Designing a minibinder for a Panpulmonata SAM domain protein

The target is a SAM domain-containing protein from Panpulmonata, and the sequence used here may be just one domain of it. The site of interest is a stretch of helices and loops that mixes acidic, polar and hydrophobic side chains.

Target sequence: MSSSNSTRETSSSAGSPTRSQEFDMDVDHGMPRTDPGKWTVIEVYDFIQSMPGCCEYAEEFRSQEIDGQALLLLKEDHLMTAMNIKLGPALKICSKINTLKTDSATS

Starting binder, 88 residues: MSAMDLLREFLRYFMKFASQPRMPLEYARYQFEKFERLYRRVMRRAERGASSESDYELIRYVREEFRIAAEKMKLRIAAMAEAARRAQ

All structures and outcomes here come from computation, and none from experiment. The starting binder has no reliable predicted position on the target. Each variant is built from, and compared with, the best design so far, called the reference. Mutations are always in the binder.

1. Changing phenylalanine 35 to tryptophan, in helix 2, ranks far higher. The model now places the binder with confidence, and Trp35 rests against the target's Gln64 and Glu65. The larger ring probably covers this polar surface better than phenylalanine can. This variant becomes the reference.

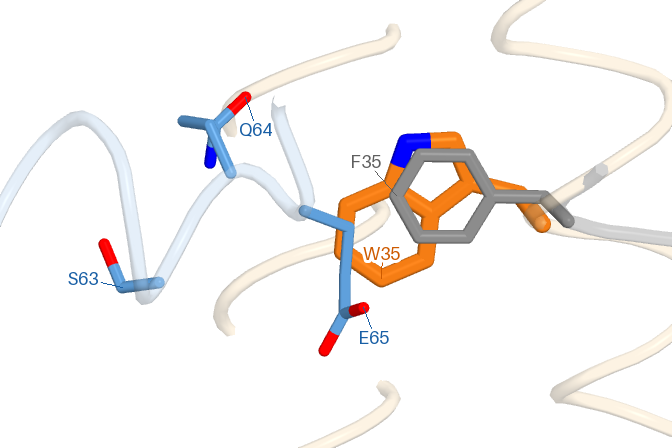
Phenylalanine 35 to tryptophan beside target Ser63, Gln64 and Glu65, with the old side chain gray, the new one orange and target residues blue. Here and below, any dashes link polar atoms that lie close in one sampled model; only those that persist from model to model count as bonds in the text.

2. Lysine 34 to arginine, next door, ranks about level. Lys34 forms a salt bridge with the target's Asp67, leans on Glu65 and hydrogen-bonds to its backbone. Arginine keeps both bonds, leans on Asp67 instead and adds a salt bridge to Glu65. Either positive side chain seems to serve, and lysine stays.

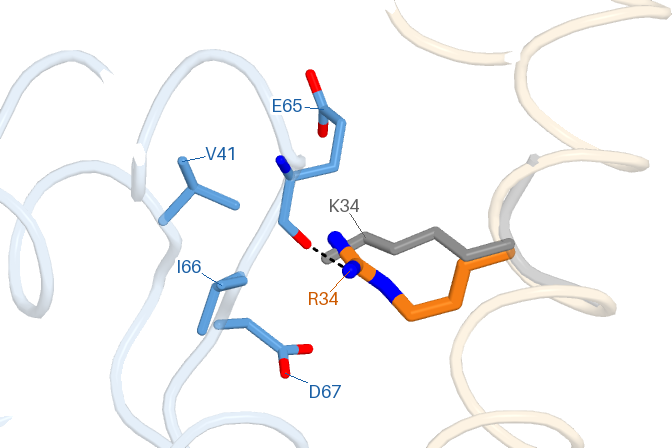
Lysine 34 to arginine, with target Val41, Glu65, Ile66 and Asp67.

3. Leucine 6 to methionine, in helix 1, comes out ahead in the prediction. Neither residue makes lasting contact with the target, so the interface does not explain the gain. An effect on the binder's own packing is possible. Met6 joins Trp35 in the reference.

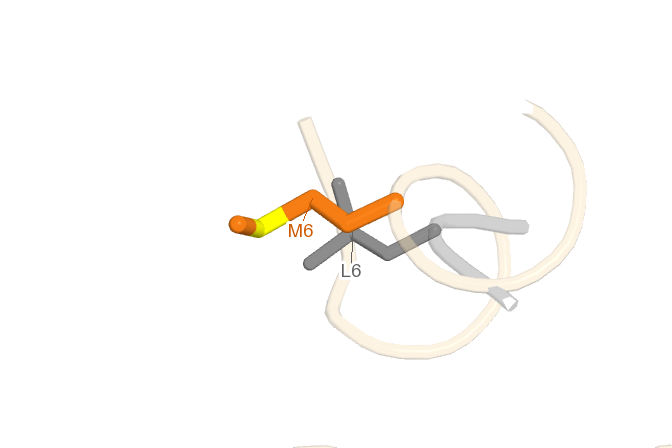
Leucine 6 to methionine, with no target residue near enough to draw.

4. With lysine 34 to valine, the design ranks far lower and no longer has a dependable pose. Valine is short and uncharged, and cannot replace lysine's bonds to the target's Asp67 and the Glu65 backbone. Since arginine is tolerated, the position appears to need reach and positive charge.

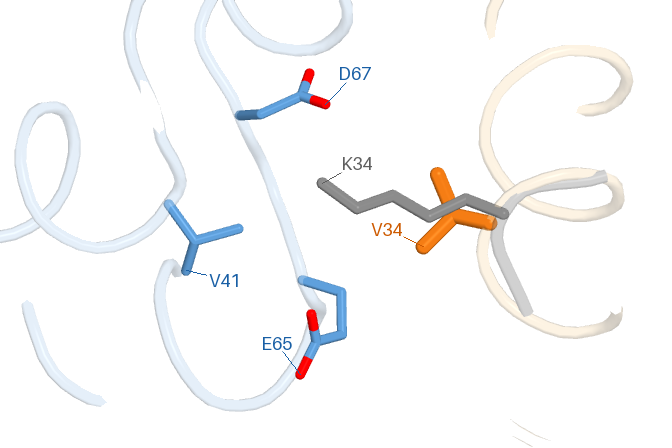
Lysine 34 to valine, overlaid on the earlier design's pose, with target Val41, Glu65 and Asp67.

5. Tyrosine 13 to glutamate, in helix 1, comes out far behind in the prediction. Tyr13 lies against the target's Ser63, and its backbone hydrogen-bonds to Gln64. With glutamate, the binder's placement becomes uncertain. The new negative charge may be repelled by the target's nearby acidic residues.

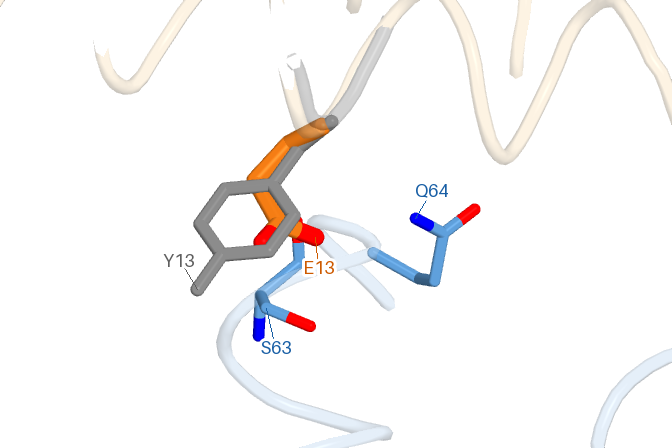
Tyrosine 13 to glutamate, overlaid on the earlier design's pose, with target Ser63 and Gln64.

6. One helical turn along, lysine 16 to leucine also ranks far lower. Lys16 pairs with the target's Glu60, and the variant cannot be placed confidently. Leucine suits a helix well, but it has no charge to offer a carboxylate, which is the likely problem.

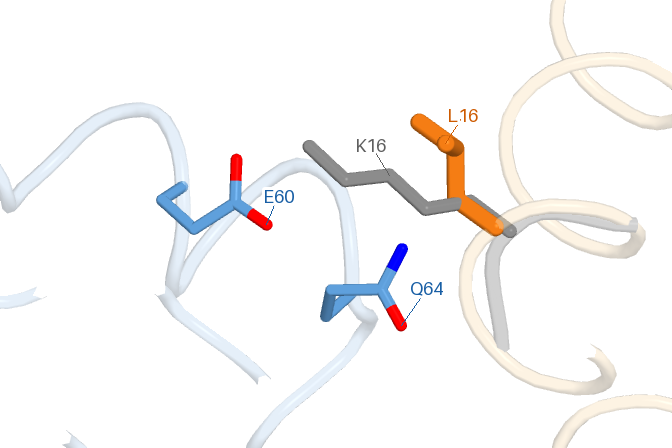
Lysine 16 to leucine, overlaid on the earlier design's pose, with target Glu60 and Gln64.

7. Tyrosine 13 to leucine ranks lower, though the binder still finds a pose. Leucine keeps the contact with the target's Ser63, but the backbone hydrogen bond to Gln64 disappears. Leucine has the same backbone atoms as tyrosine, so the loss suggests a small shift in how the helix sits. Tyrosine stays.

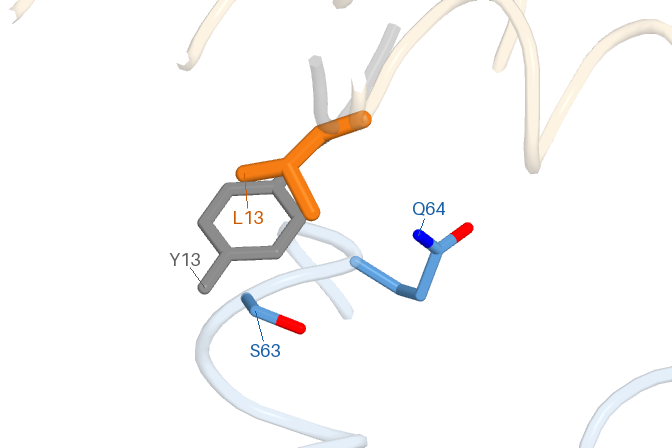
Tyrosine 13 to leucine, with target Ser63 and Gln64.

8. Tyrosine 30 to phenylalanine, in helix 2, puts the design far behind in the prediction. Tyr30 hydrogen-bonds to the target's Asp67 and nestles against Asp67, Gln69, Ala70 and Leu73. The mutation removes only the hydroxyl, yet the model loses confidence in the whole pose. That points to the hydrogen bond as an anchor that ring packing cannot replace.

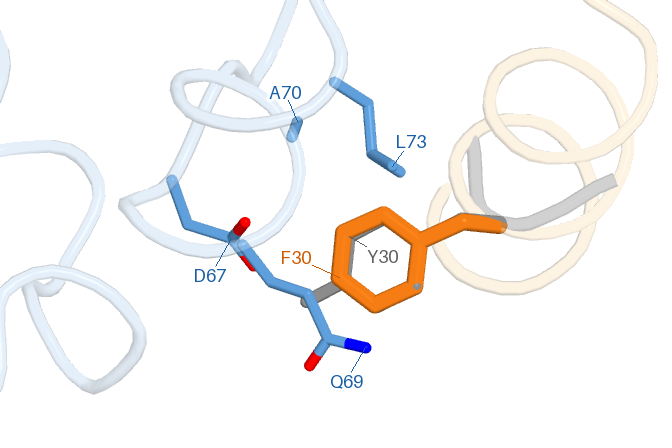
Tyrosine 30 to phenylalanine, overlaid on the earlier design's pose, with target Asp67, Gln69, Ala70 and Leu73.

9. The variant with phenylalanine 17 to glutamine, in helix 1, ranks far lower and has no settled position on the target. Phe17 only grazes the target's Gln64, too little contact to explain such a drop. Its ring may instead support the binder's helices, a job that polar glutamine would do poorly.

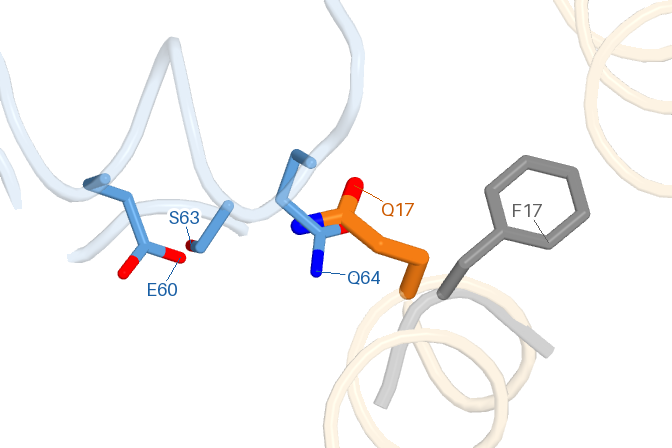
Phenylalanine 17 to glutamine, overlaid on the earlier design's pose, with target Glu60, Ser63 and Gln64.

10. Lysine 16 to tyrosine comes out far behind in the prediction. As with leucine, the salt bridge to the target's Glu60 is no longer possible and the pose becomes unreliable. Two quite different neutral side chains give the same result, which suggests that the charge is what matters.

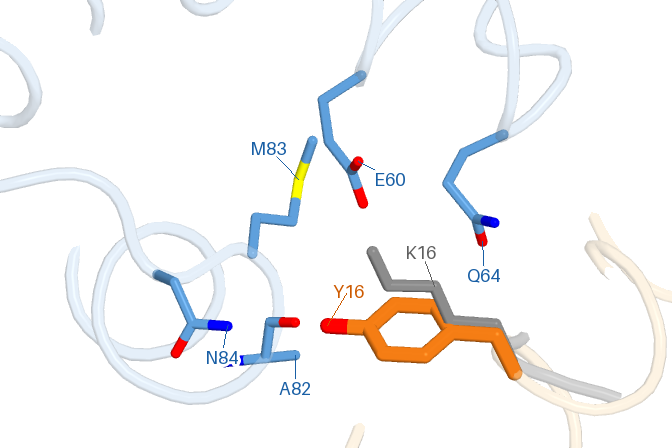
Lysine 16 to tyrosine, overlaid on the earlier design's pose, with target Glu60, Gln64, Ala82, Met83 and Asn84.

11. Tyrosine 27 to tryptophan, in helix 2, ranks lower. Tyr27 sits on a largely hydrophobic patch formed by the target's Ala70, Leu73, Leu74 and His78. Tryptophan keeps those contacts, reaches Ile66 and hydrogen-bonds to the Ala70 backbone. Elsewhere, however, the binder's Met23 leaves His78 and its Lys34 loses the bond to the Glu65 backbone. The bigger ring seems to improve its own fit at its neighbors' expense, and tyrosine is retained.

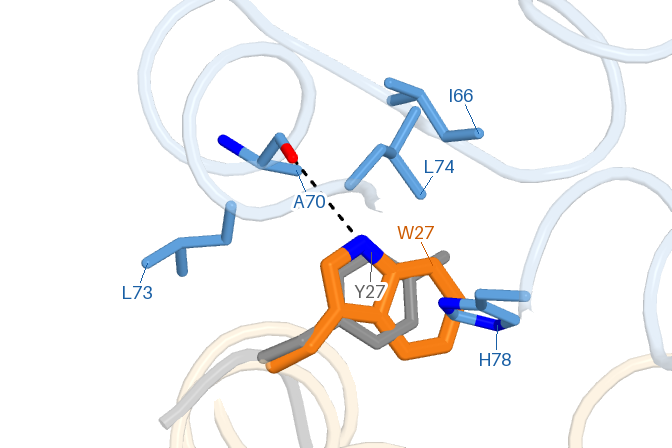
Tyrosine 27 to tryptophan, with target Ile66, Ala70, Leu73, Leu74 and His78.

12. Tyrosine 13 to arginine ranks higher. Tyrosine's packing on the target's Ser63 and its backbone bond to Gln64 give way to a hydrogen bond with the Ser63 backbone, plus packing and a salt bridge with Glu65. Charge pairing plausibly explains the gain, and fits the order at this position: arginine first, neutral tyrosine and leucine next, glutamate last. Arg13 enters the reference alongside Met6 and Trp35.

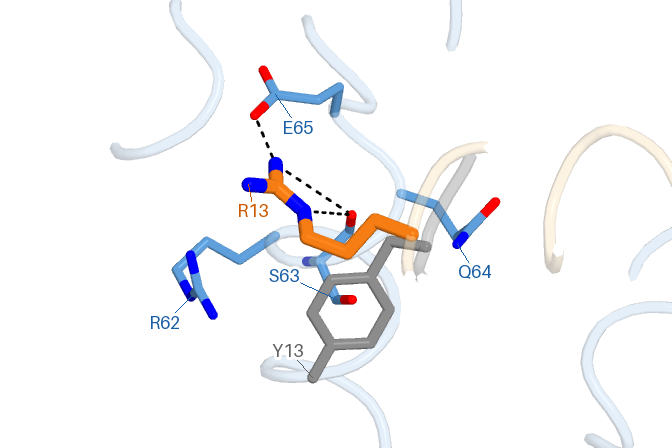
Tyrosine 13 to arginine, with target Arg62, Ser63, Gln64 and Glu65.

13. Lysine 34 to arginine, now with Arg13 present, again makes no real difference to the ranking. In this reference, Lys34 has only its salt bridge to the target's Asp67. Arginine keeps it, packs against Asp67 and bonds to both the side chain and backbone of Glu65, while the binder's Arg22 gains contact with target Thr81. The added contacts bring no predicted advantage, so Lys34 remains.

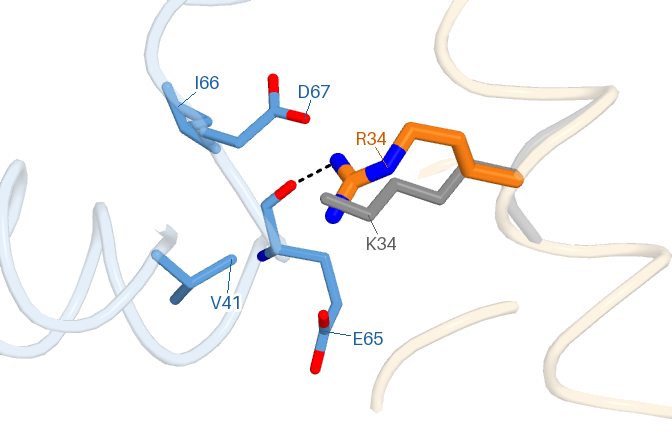
Lysine 34 to arginine, with target Val41, Glu65, Ile66 and Asp67.

14. Glutamine 20 to methionine, in the loop between helices 1 and 2, comes out about even in the prediction. Gln20 hydrogen-bonds to the target's Gln64 and His78 and touches Ala82. Methionine gives up the bonds but packs against all three residues, which may offset the loss. The reference keeps glutamine.

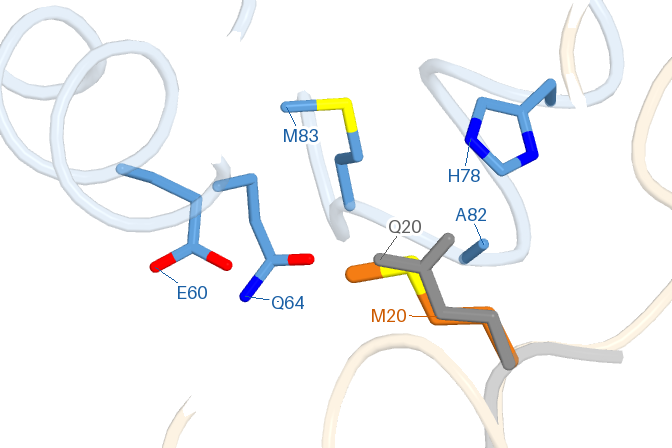
Glutamine 20 to methionine, with target Glu60, Gln64, His78, Ala82 and Met83.

15. Arginine 67 to glutamate, in the binder's helix 3, leaves the ranking essentially unchanged. Neither side chain has a persistent contact with the target, which probably explains why reversing the charge matters so little here. The mutation is not carried forward.

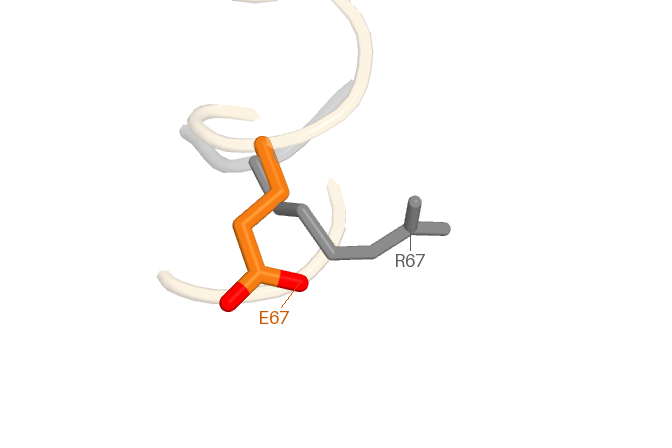
Arginine 67 to glutamate, with no target residue near enough to draw.

16. Tryptophan 35 to phenylalanine, which restores the starting residue, ranks far lower. Phenylalanine still touches the target's Glu65 but no longer Gln64, and the binder's Arg13 loses its hydrogen bond to the Ser63 backbone. Even with Met6 and Arg13 in place, the larger ring appears necessary to seat this part of the interface. Trp35 stays.

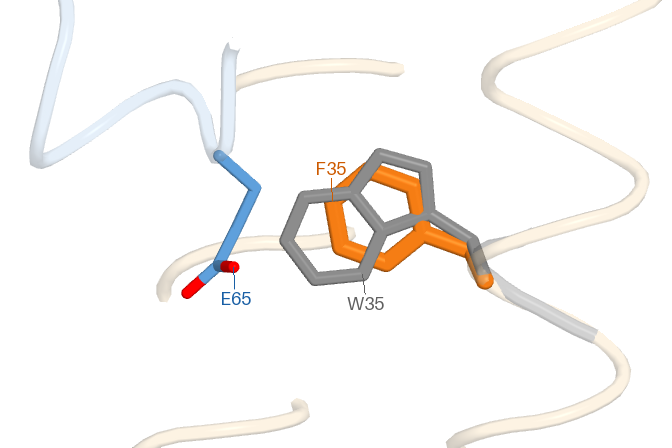
Tryptophan 35 to phenylalanine, with the old binder overlaid on the new pose and target Glu65 drawn.

The best design overall is variant 12, which carries leucine 6 to methionine, tyrosine 13 to arginine and phenylalanine 35 to tryptophan. It ranks far higher than the start and has a confidently predicted interface.

Final binder: MSAMDMLREFLRRFMKFASQPRMPLEYARYQFEKWERLYRRVMRRAERGASSESDYELIRYVREEFRIAAEKMKLRIAAMAEAARRAQ

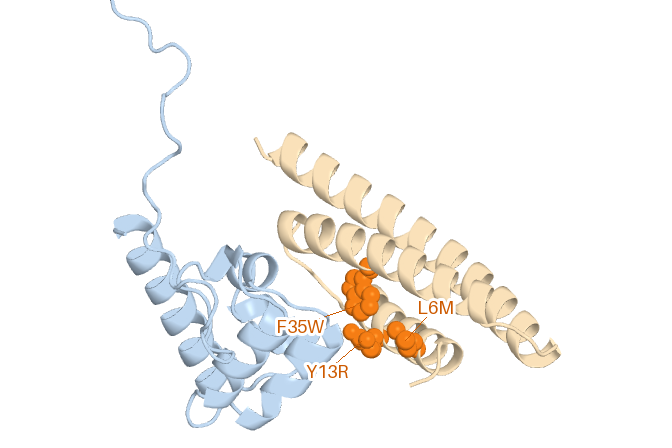
The whole final complex, with the target pale blue, the binder pale orange and side chains that differ from the start as orange spheres.

The predictions favor a binder that meets this target's acidic residues with long, positive side chains: Arg13 for Glu65, Lys16 for Glu60, and lysine or arginine at 34 for Asp67. They also favor three particular aromatics in helix 2. Trp35 covers the target's Gln64 and Glu65, Tyr30 hydrogen-bonds to Asp67, and Tyr27 fits the patch around Leu73 and Leu74. Binder position 20 accepts glutamine or methionine, and Met6 and Phe17 seem to help indirectly. The binder's Gln31, Leu38 and loop residues 21 to 24 also touch the target, including a salt bridge from Arg22 to Asp77, but their preferences are untested.

The changes to avoid, as modelled, are glutamate or leucine at binder position 13, neutral residues at 16 or 34, glutamine at 17, losing the hydroxyl at 30, a smaller ring at 35 and a larger one at 27. Extra contacts alone do not guarantee a higher rank, especially when they come at the cost of others.